The target is a TIGR03618 family F420-dependent PPOX class oxidoreductase from an Actinomycetes bacterium.

Target sequence: MNHLDAIDPELFNNPFATLTTLGAGGDPQMTAVWFRVEDGKILISATARRRKVKNLMADPRCSLFIFHPTTGDYCVELRGTAQVVDDADYAIADLISPRYNADFRGFDSPTDRRMGIIVTPERVIVTDVRAH

Starting binder: SSFLDELLEMIKFLKERGFTFELTFKIILGIILYKVKDVDELEKYQDKLQKRLKKTKDPKERLRIMMLINIFAMAIAFRSGGDGGDSGEDD

Predicted starting complex, target first:
């Protein structure tokens, strides 16, 4: 099942999503991220030292929250789980970066370790009040 | 009234005056970044908003709270040294 099929595709024109990850004791971290929709999954790139990467390696549960880019009357929460993978060859990063006219290699120091975060949606919560 | 109450009322006011979602988002983000410098304080405000969201049933008020939670998420990314595609706080 592709959970993203229920979503207005214009939602994904927003360049940012809010990723929520769970720290010790279930303490949430909520930060803005770049993303790419790929084959019913959401791809995110982060370096291994980031708290969100450490959180997901300990507890894969997460959510992504996205507003429609032009109206505050439509938004979506995607609940799911994330797989964290080594992205030393920048394969996942290179899928994400073209939309942002960027290159993740330019952000990384020699000691950084680029990781891919692959979110599998399991539940979609749509808030749509555009007709009201 | 609290700082969060003032921000929620301002979001409502700007929408009533015909401001776009994008411009409203930028105005409120600017206020938050001006008034709050500490990532821990930003996270505390965001936690309060999450608790308030759980108690709120009105769909329009829920959207304003959700919008404000996301504006705080952007502020946290900014204060944590975000670099476009890799945001969040270092250990």
């Amino acid at each position: 099942m592709n959970h993203l099929d229920a979503i207005d595709p214009e939602l994904f024109n927003n360049p940012f999503a809010t990723l929520t990850t769970l720290g010790a004791g279930g303490d949430p971290q909520m930060t803005a991220v770049w993303f790419r929709v790929e084959d019913g999954k959401i791809l995110i790139s982060a370096t291994a030292r980031r708290r969100k990467v450490k959180n997901l390696m300990a507890d894969p549960r997460c959510s992504l929250f996205i507003f429609h880019p032009t109206t505050g009357d439509y938004c979506v929460e995607l609940r799911g789980t994330a797989q964290v993978v080594d992205d030393a060859d920048y394969a996942i990063a290179d899928l994400i970066s073209p939309r942002y006219n960027a290159d993740f290699r330019g952000f990384d120091s020699p000691t950084d370790r680029r990781m891919g975060i692959i979110v599998t949606p399991e539940r979609v919560i749509v808030t749509d009040v555009r007709a009201h | 009234s609290s700082f969060l109450d003032e921000l929620l009322e301002m979001i409502k006011f700007l929408k009533e005056r015909g401001f776009t979602f994008e411009l409203t988002f930028k105005i409120i983000l600017g206020i938050i970044l001006y008034k709050v410098k500490d990532v821990d304080e930003l996270e505390k405000y965001q936690d309060k908003l999450q608790k308030r969201l759980k108690k709120t049933k009105d769909p329009k008020e829920r959207l304003r709270i959700m919008m404000l939670i996301n504006i705080f998420a952007m502020a946290i990314a900014f204060r944590s040294g975000g670099d476009g595609g890799d945001s969040g706080e270092d250990d």

All structures here are predicted, and every verdict on binding is computed from their interfaces rather than measured.

## Mutant 1: position 47

What happens when Asp47, in the starting binder's third helix, changes to Tyr?

Result: The modelled interaction gets stronger, and this mutant becomes the baseline, the design that later swaps build on. Neither side chain holds a steady target contact, so the cause is unclear. Elsewhere, binder Ala73 gains a backbone hydrogen bond with target Ala32, while binder Asp90 loses its salt bridge to Arg50.

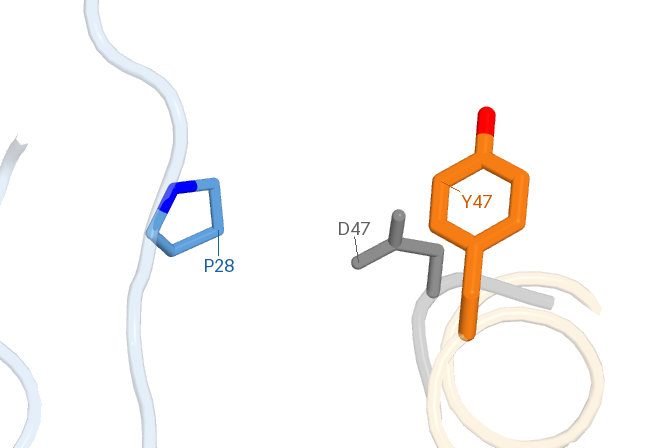
Asp47 to Tyr near target Pro28, with the old side chain gray, the new one orange and target residues blue. Each close-up shows one of several predicted models, with close polar atoms joined by dashes; the discussion ignores those that don't recur across predictions.

## Mutant 2: helices and tail

How does the binder respond to Lys15 to Tyr and Ala77 to Asp in its helices, plus Gly84 to Trp and Gly88 to Trp in its tail?

Result: The set is predicted to be severely damaging, and the baseline stays. Position 15 trades a salt bridge with target Asp73 for contact with Gly72, and binder Asp77 pairs with target Arg50. Neither tryptophan finds a steady partner, and position 88 loses its backbone hydrogen bond to Arg50. No single swap can be blamed.

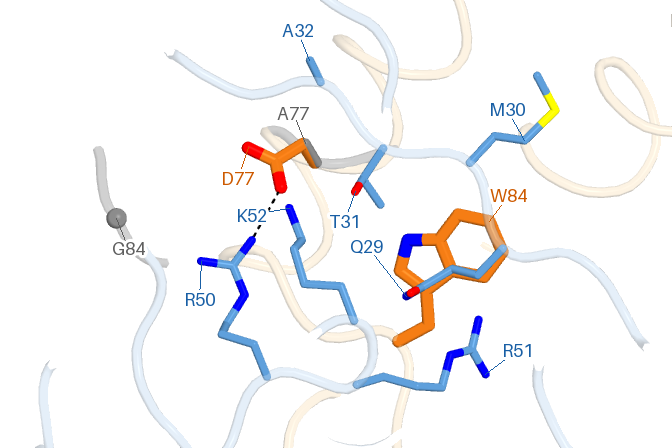
Gly84 to Trp and Ala77 to Asp near target Ala32 and Arg50, with the baseline overlaid on the mutant's pose.

## Mutant 3: position 89

What does Glu89 to Phe do in the binder's tail?

Result: It is predicted to be tolerated, leaving the baseline in place. The ring still rests against target Arg51, but the salt bridge and backbone hydrogen bond go. Binder Asp86 picks up target Lys52, which may compensate.

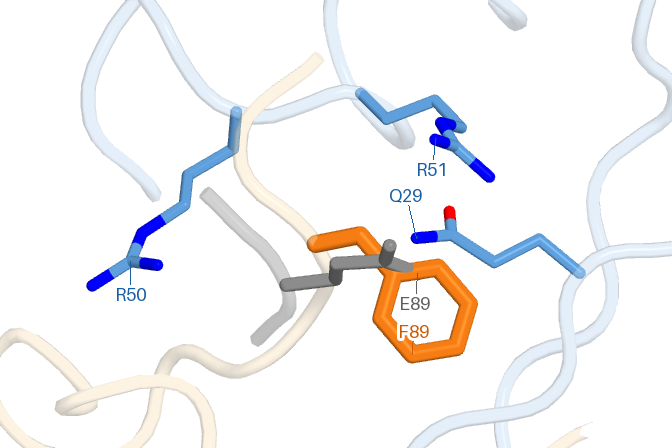
Glu89 to Phe beside target Arg50 and Arg51.

## Mutant 4: position 87

How does Ser87 to Asp, also in the binder's tail, fare?

Result: The modelled interaction hardly changes, and Ser87 stays. Its hydrogen bond to the backbone of target Ala32 appears dispensable, since aspartate makes no lasting contact in its place.

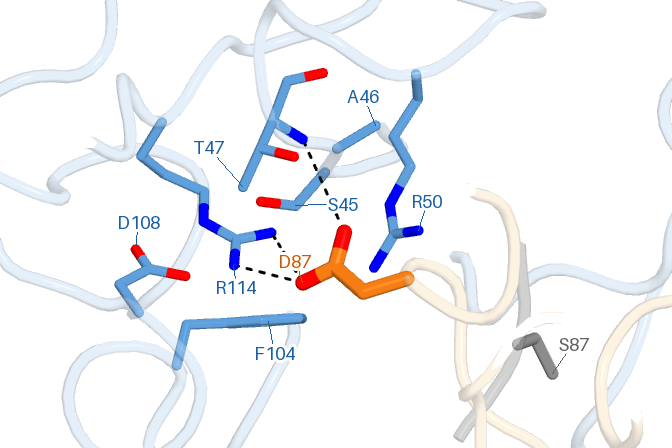
Ser87 to Asp near target Thr47 and Arg50, with the baseline overlaid on the mutant's pose.

## Mutant 5: positions 60 and 63

What follows from Lys60 to His and Leu63 to Ile in the binder's fourth helix?

Result: The pair is predicted to be advantageous and joins the baseline. His60 meets target Val129, whereas lysine had no steady partner. Ile63 keeps leucine's contacts with target Thr127 and Val129 and adds Phe67, Gly72, Asp73 and Cys75. Its differently branched shape may fit this patch more snugly, though the swaps share the credit.

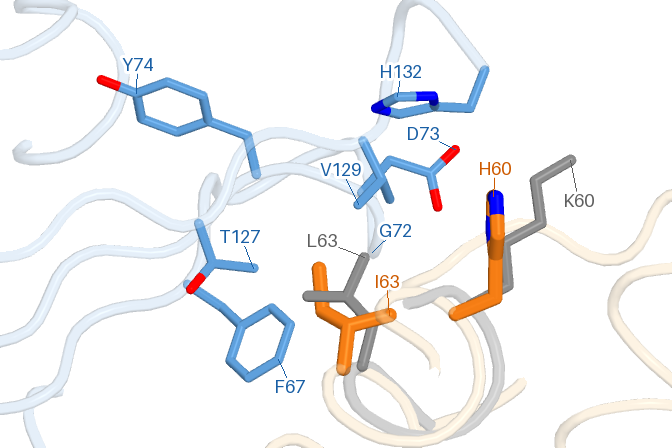
Leu63 to Ile and Lys60 to His by target Phe67, Thr127 and Val129.

## Mutant 6: positions 73 and 86

What comes of Ala73 to Lys in the binder's fourth helix, with Asp86 to Glu in its tail?

Result: The modelled interaction becomes far weaker, with no reliable placement of the binder, so both are dropped. Ala73 sits against target Thr18, Thr31 and Ala32, where a long, charged lysine may not fit. Asp86's salt bridges to target Arg50 and Lys52 could also be disturbed.

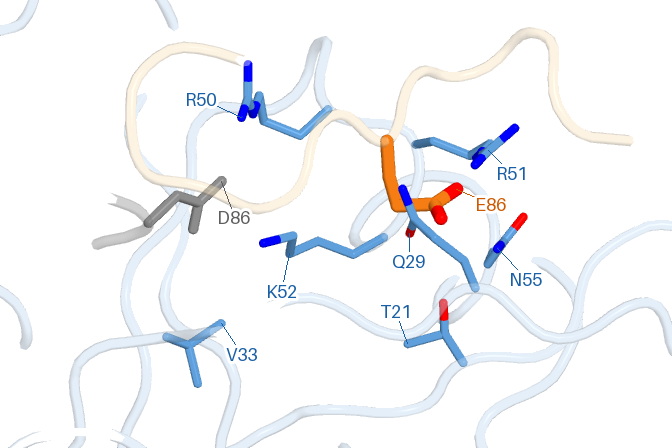
Asp86 to Glu near target Arg50 and Lys52, with the mutant overlaid on the baseline's pose.

## Mutant 7: two helices and the tail

How does the binder take Glu22 to Thr, Ile63 to Ser, Asp86 to Thr and Gly88 to Val?

Result: They are predicted to be highly damaging, yield no trustworthy pose and are discarded. Small, polar serine probably cannot fill Ile63's place between target Phe67 and Val129, and threonine lacks Asp86's charge. Binder Glu22 and Gly88 have little contact to lose, but the effects cannot be separated.

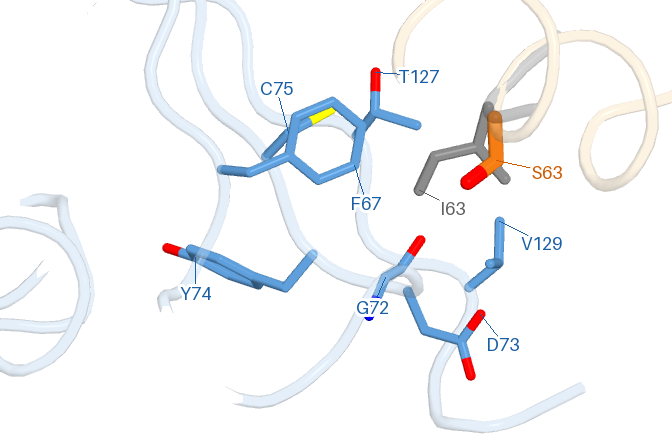
Ile63 to Ser by target Phe67, Cys75 and Val129, with the mutant overlaid on the baseline's pose.

## Mutant 8: positions 43, 67, 84 and 88

What if the binder carries Glu43 to Trp, Met67 to Ile, Gly84 to Tyr and Gly88 to Phe?

Result: The modelled interaction gets much weaker, and the baseline holds. Trp43 gives up the salt bridge to target Arg51 and lies against Gln29 and Thr31. Binder Ile67 keeps target Phe67, Tyr84 reaches Phe16 and Trp34, and Phe88 only grazes Arg50. The new packing apparently fails to offset losses that include tail hydrogen bonds to target Thr47 and Arg50.

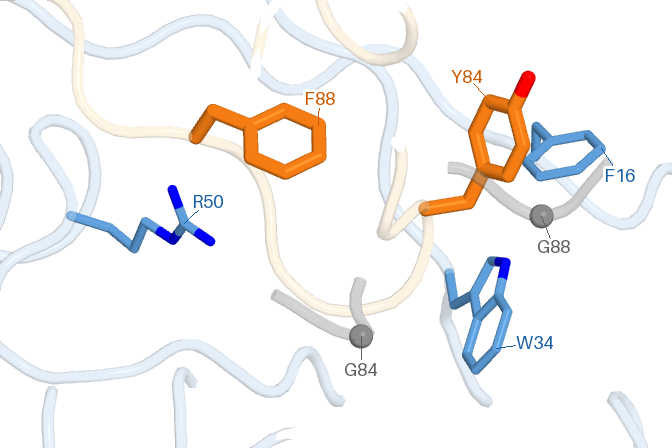
Gly84 to Tyr and Gly88 to Phe near target Phe16, Trp34 and Arg50.

## Mutant 9: three helices

What is the effect of the binder swaps Glu22 to Lys, Glu43 to Asp, Gln50 to Leu and Met66 to Leu?

Result: All together are predicted to be tolerated, and none is adopted. Position 22 still just brushes target Pro69, and the shorter Asp43 no longer bridges to Arg51. Leu50 trades target Met30 for Pro28. Leu66 keeps target Phe65 and Phe67 and adds Cys75, as suits another hydrophobic side chain.

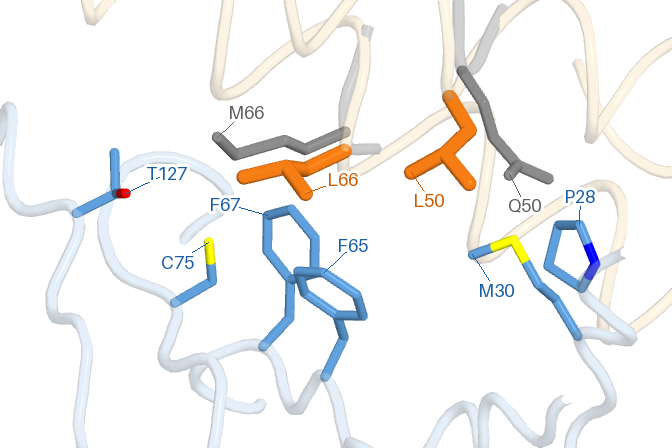
Met66 to Leu and Gln50 to Leu by target Pro28, Met30, Phe65 and Phe67.

## Mutant 10: position 43

What does Glu43 to Leu do in the binder's third helix?

Result: The modelled interaction weakens, so Glu43 remains. Leucine loses the salt bridge to target Arg51, and hydrogen bonds to target Met30, Thr47 and Arg50 disappear elsewhere. Mutant 9 tolerates Asp43 without that bridge, so a nearby negative charge may matter more than direct pairing.

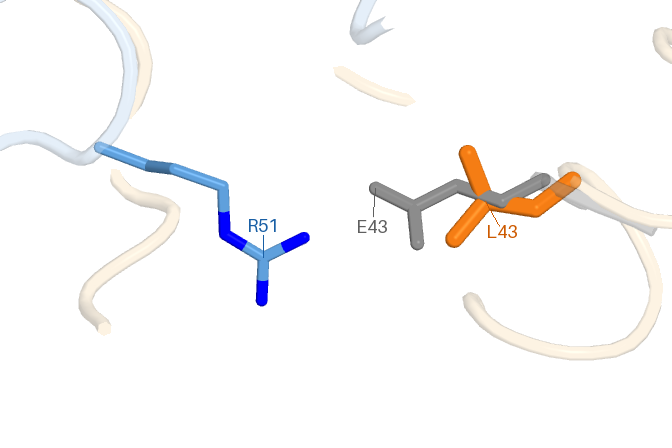
Glu43 to Leu beside target Arg51.

## Mutant 11: position 63

How does Ile63 to Thr play out in the binder's fourth helix?

Result: This swap alone is predicted to be severely damaging, and Ile63 stays. Threonine branches like isoleucine but is smaller and polar, and it only skims target Phe67, Gly72, Thr127 and Val129. The site seems to need hydrophobic bulk.

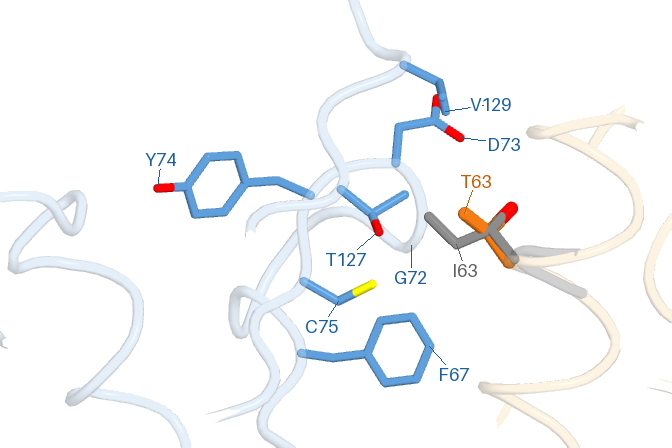
Ile63 to Thr among target Phe67, Gly72, Thr127 and Val129.

## Mutant 12: fourth helix and tail

What happens to the binder with Ile63 to Met, Ile76 to Met, Asp83 to Tyr and Gly84 to Asn?

Result: The modelled interaction is far weaker, and the set is dropped. Met63 covers much of the same target patch but misses Val129, while position 76 remains marginal. Tyr83 exchanges hydrogen bonds to target Thr47 and Arg114 and a salt bridge to Arg50 for contacts with Ala32 and Trp34. Asn84 meets target Phe107. Lost polar anchoring may contribute, so methionine at 63 cannot be judged alone.

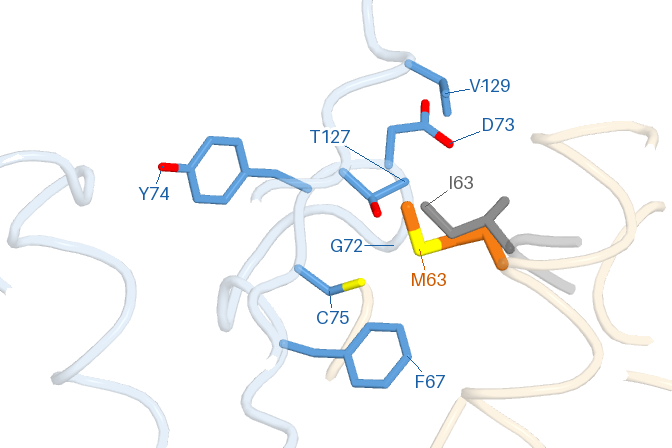
Ile63 to Met among target Phe67, Tyr74, Cys75 and Val129.

## Mutant 13: positions 22 and 67

How do Glu22 to Lys and Met67 to Asp, in the binder's second and fourth helices, fare?

Result: The pair is predicted to be very damaging, with no dependable pose, and the baseline stands. Lys22 is tolerated in mutant 9, so suspicion falls on Asp67. It would put a charge where methionine lies against the nonpolar ring of target Phe67.

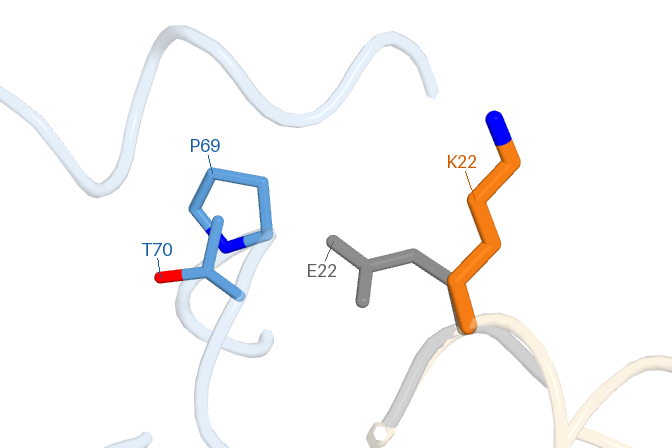
Glu22 to Lys near target Pro69 and Thr70, with the mutant overlaid on the baseline's pose.

## Mutant 14: positions 84 and 87

What do Gly84 to Ala and Ser87 to Ala do in the binder's tail?

Result: The modelled interaction holds level, and neither is kept. Ala84 rests on target Trp34, which glycine only brushes, and Ala87 grazes Lys52. These small additions may be offset by binder Asp83 losing a hydrogen bond to target Thr47.

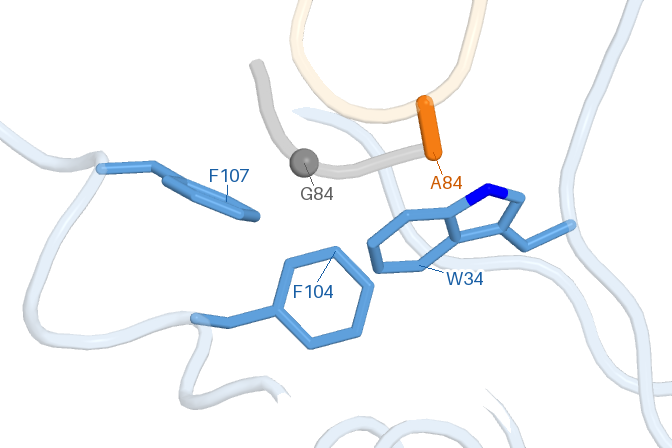
Gly84 to Ala near target Trp34, Phe104 and Phe107.

## Mutant 15: early helices and tail

How does the binder respond to Lys15 to Asn, Phe21 to Tyr, Gly84 to Trp and Ser87 to Val?

Result: The combination is predicted to be tolerated, without replacing the baseline. Asn15 holds target Asp73 by a hydrogen bond instead of a salt bridge. Tyr21 preserves the ring's packing along the target's Pro69 to Gly72 loop and adds Thr70. Val87 skims target Arg50, and Trp84 meets Phe16 and Trp34, so bulk at 84 need not be harmful.

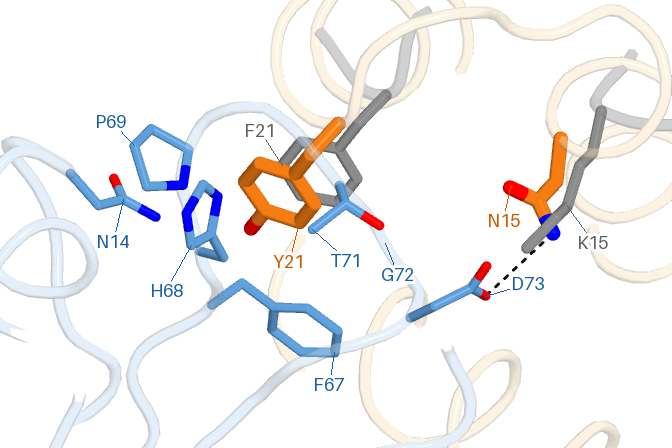
Phe21 to Tyr and Lys15 to Asn by target Phe67, Pro69 and Asp73.

## Mutant 16: positions 56, 70, 74 and 91

What follows from the binder swaps Thr56 to Ser, Asn70 to Ser, Met74 to Gln and Asp91 to Asn?

Result: Little changes in the modelled interaction, and the baseline is retained. Ser70 keeps the hydrogen bond to target Thr18 but loses packing with Phe65 and Phe67. Gln74, similar in length to methionine, still meets target Phe16 and Ala32. Positions 56 and 91 make little or no contact.

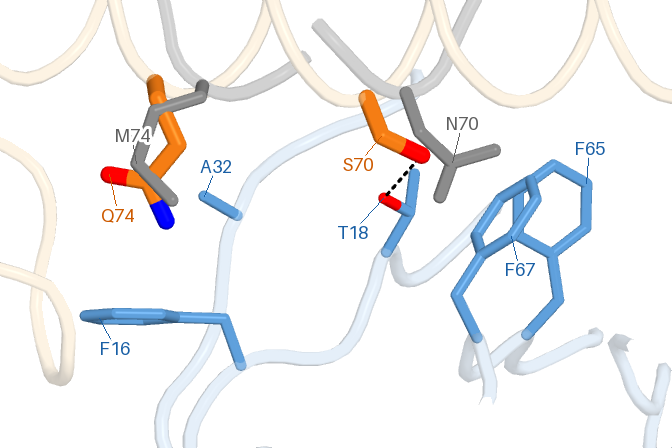
Asn70 to Ser and Met74 to Gln by target Phe16, Thr18 and Ala32.

## Mutant 17: positions 42, 70, 80 and 82

What if the binder carries Leu42 to Met, Asn70 to Ser, Ser80 to Gln and Gly82 to Pro?

Result: The modelled interaction gets stronger, and all four enter the baseline. Ser70 again bonds to target Thr18. The other new residues have no steady partners, and position 80 loses a backbone hydrogen bond to target Arg50. Elsewhere, binder Tyr47 and Gln50 settle against target Pro28, and Phe21 against Thr70. The benefit may be indirect, with no swap singled out.

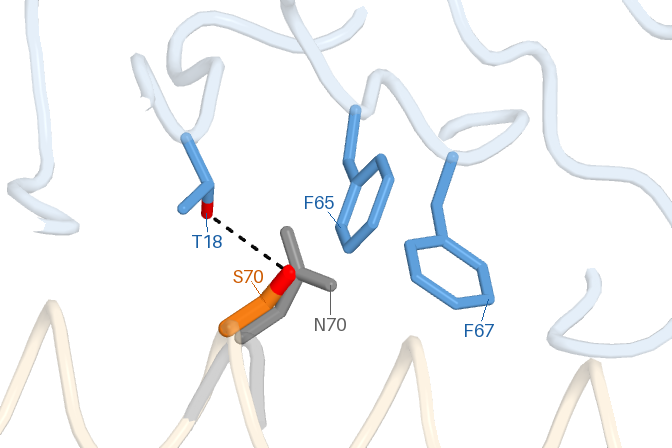
Asn70 to Ser by target Thr18, Phe65 and Phe67.

## Mutant 18: positions 50 and 66

What comes of Gln50 to Leu and Met66 to Arg in the binder's third and fourth helices?

Result: They are predicted to be tolerated, though the binder shifts, and are not carried forward. Leu50 keeps target Met30 but releases Pro28. Arg66 keeps target Phe65 and trades Phe67 and Cys75 for a salt bridge to Glu77, which may make its charge acceptable.

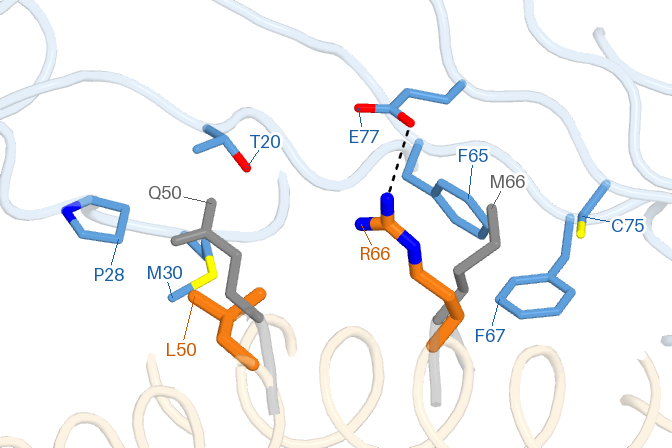
Met66 to Arg and Gln50 to Leu by target Met30, Phe65 and Glu77.

## Mutant 19: position 90

What does Asp90 to Asn do in the binder's tail?

Result: The modelled interaction stays about the same, and Asp90 remains. Neutral asparagine loses the salt bridge to target Arg50, and binder Asp83 lets go of Arg49. Neither pairing appears essential.

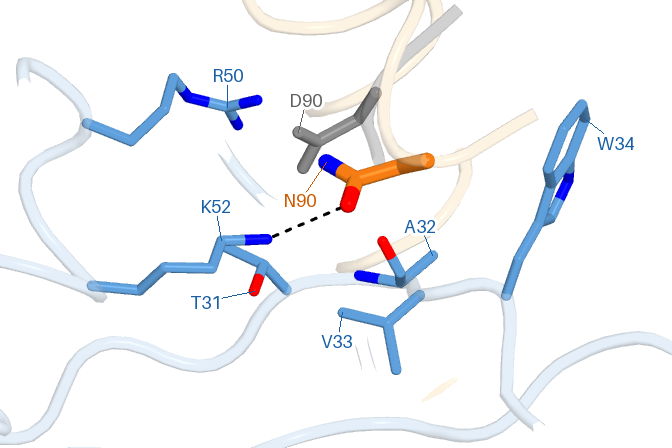
Asp90 to Asn near target Arg50 and Lys52.

## What the predictions favor

The best design is mutant 17, with a confident predicted interface and a far stronger modelled interaction than the start. It carries Met42, Tyr47, His60, Ile63, Ser70, Gln80 and Pro82.

Final binder: SSFLDELLEMIKFLKERGFTFELTFKIILGIILYKVKDVDEMEKYQYKLQKRLKKTKDPHERIRIMMLISIFAMAIAFRQGPDGGDSGEDD

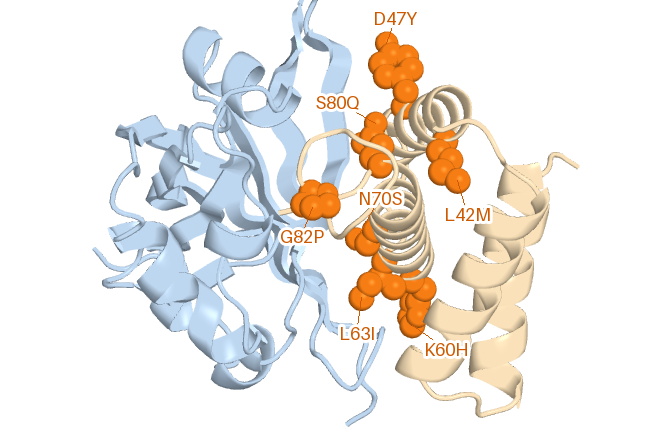
The final complex, with the target pale blue, the binder pale orange and side chains that differ from the start as orange spheres.

The predictions favor a largely hydrophobic fourth helix laid across the target's strands. The clearest need is nonpolar bulk, such as isoleucine, at binder position 63, between target Phe67, Cys75, Thr127 and Val129. Binder Met66 and Met67 cover target Phe65 and Phe67, although position 66 also accepts leucine, or arginine paired with Glu77. Position 70 suits a small hydrogen-bonding side chain facing target Thr18, with compact Ala73 and longer Met74 beside Ala32.

Around this core, the models favor an aromatic ring at binder position 21 against the target's Pro69 to Gly72 loop, Tyr47 by target Pro28, and an acid at 43 near target Arg51. Several individual tail contacts appear dispensable.

Avoid small polar residues at binder position 63 and leucine at 43. Aspartate at 67, lysine at 73, bulk at 88 and replacements for Asp83 or Asp86 also look risky, though that evidence comes only from combined swaps.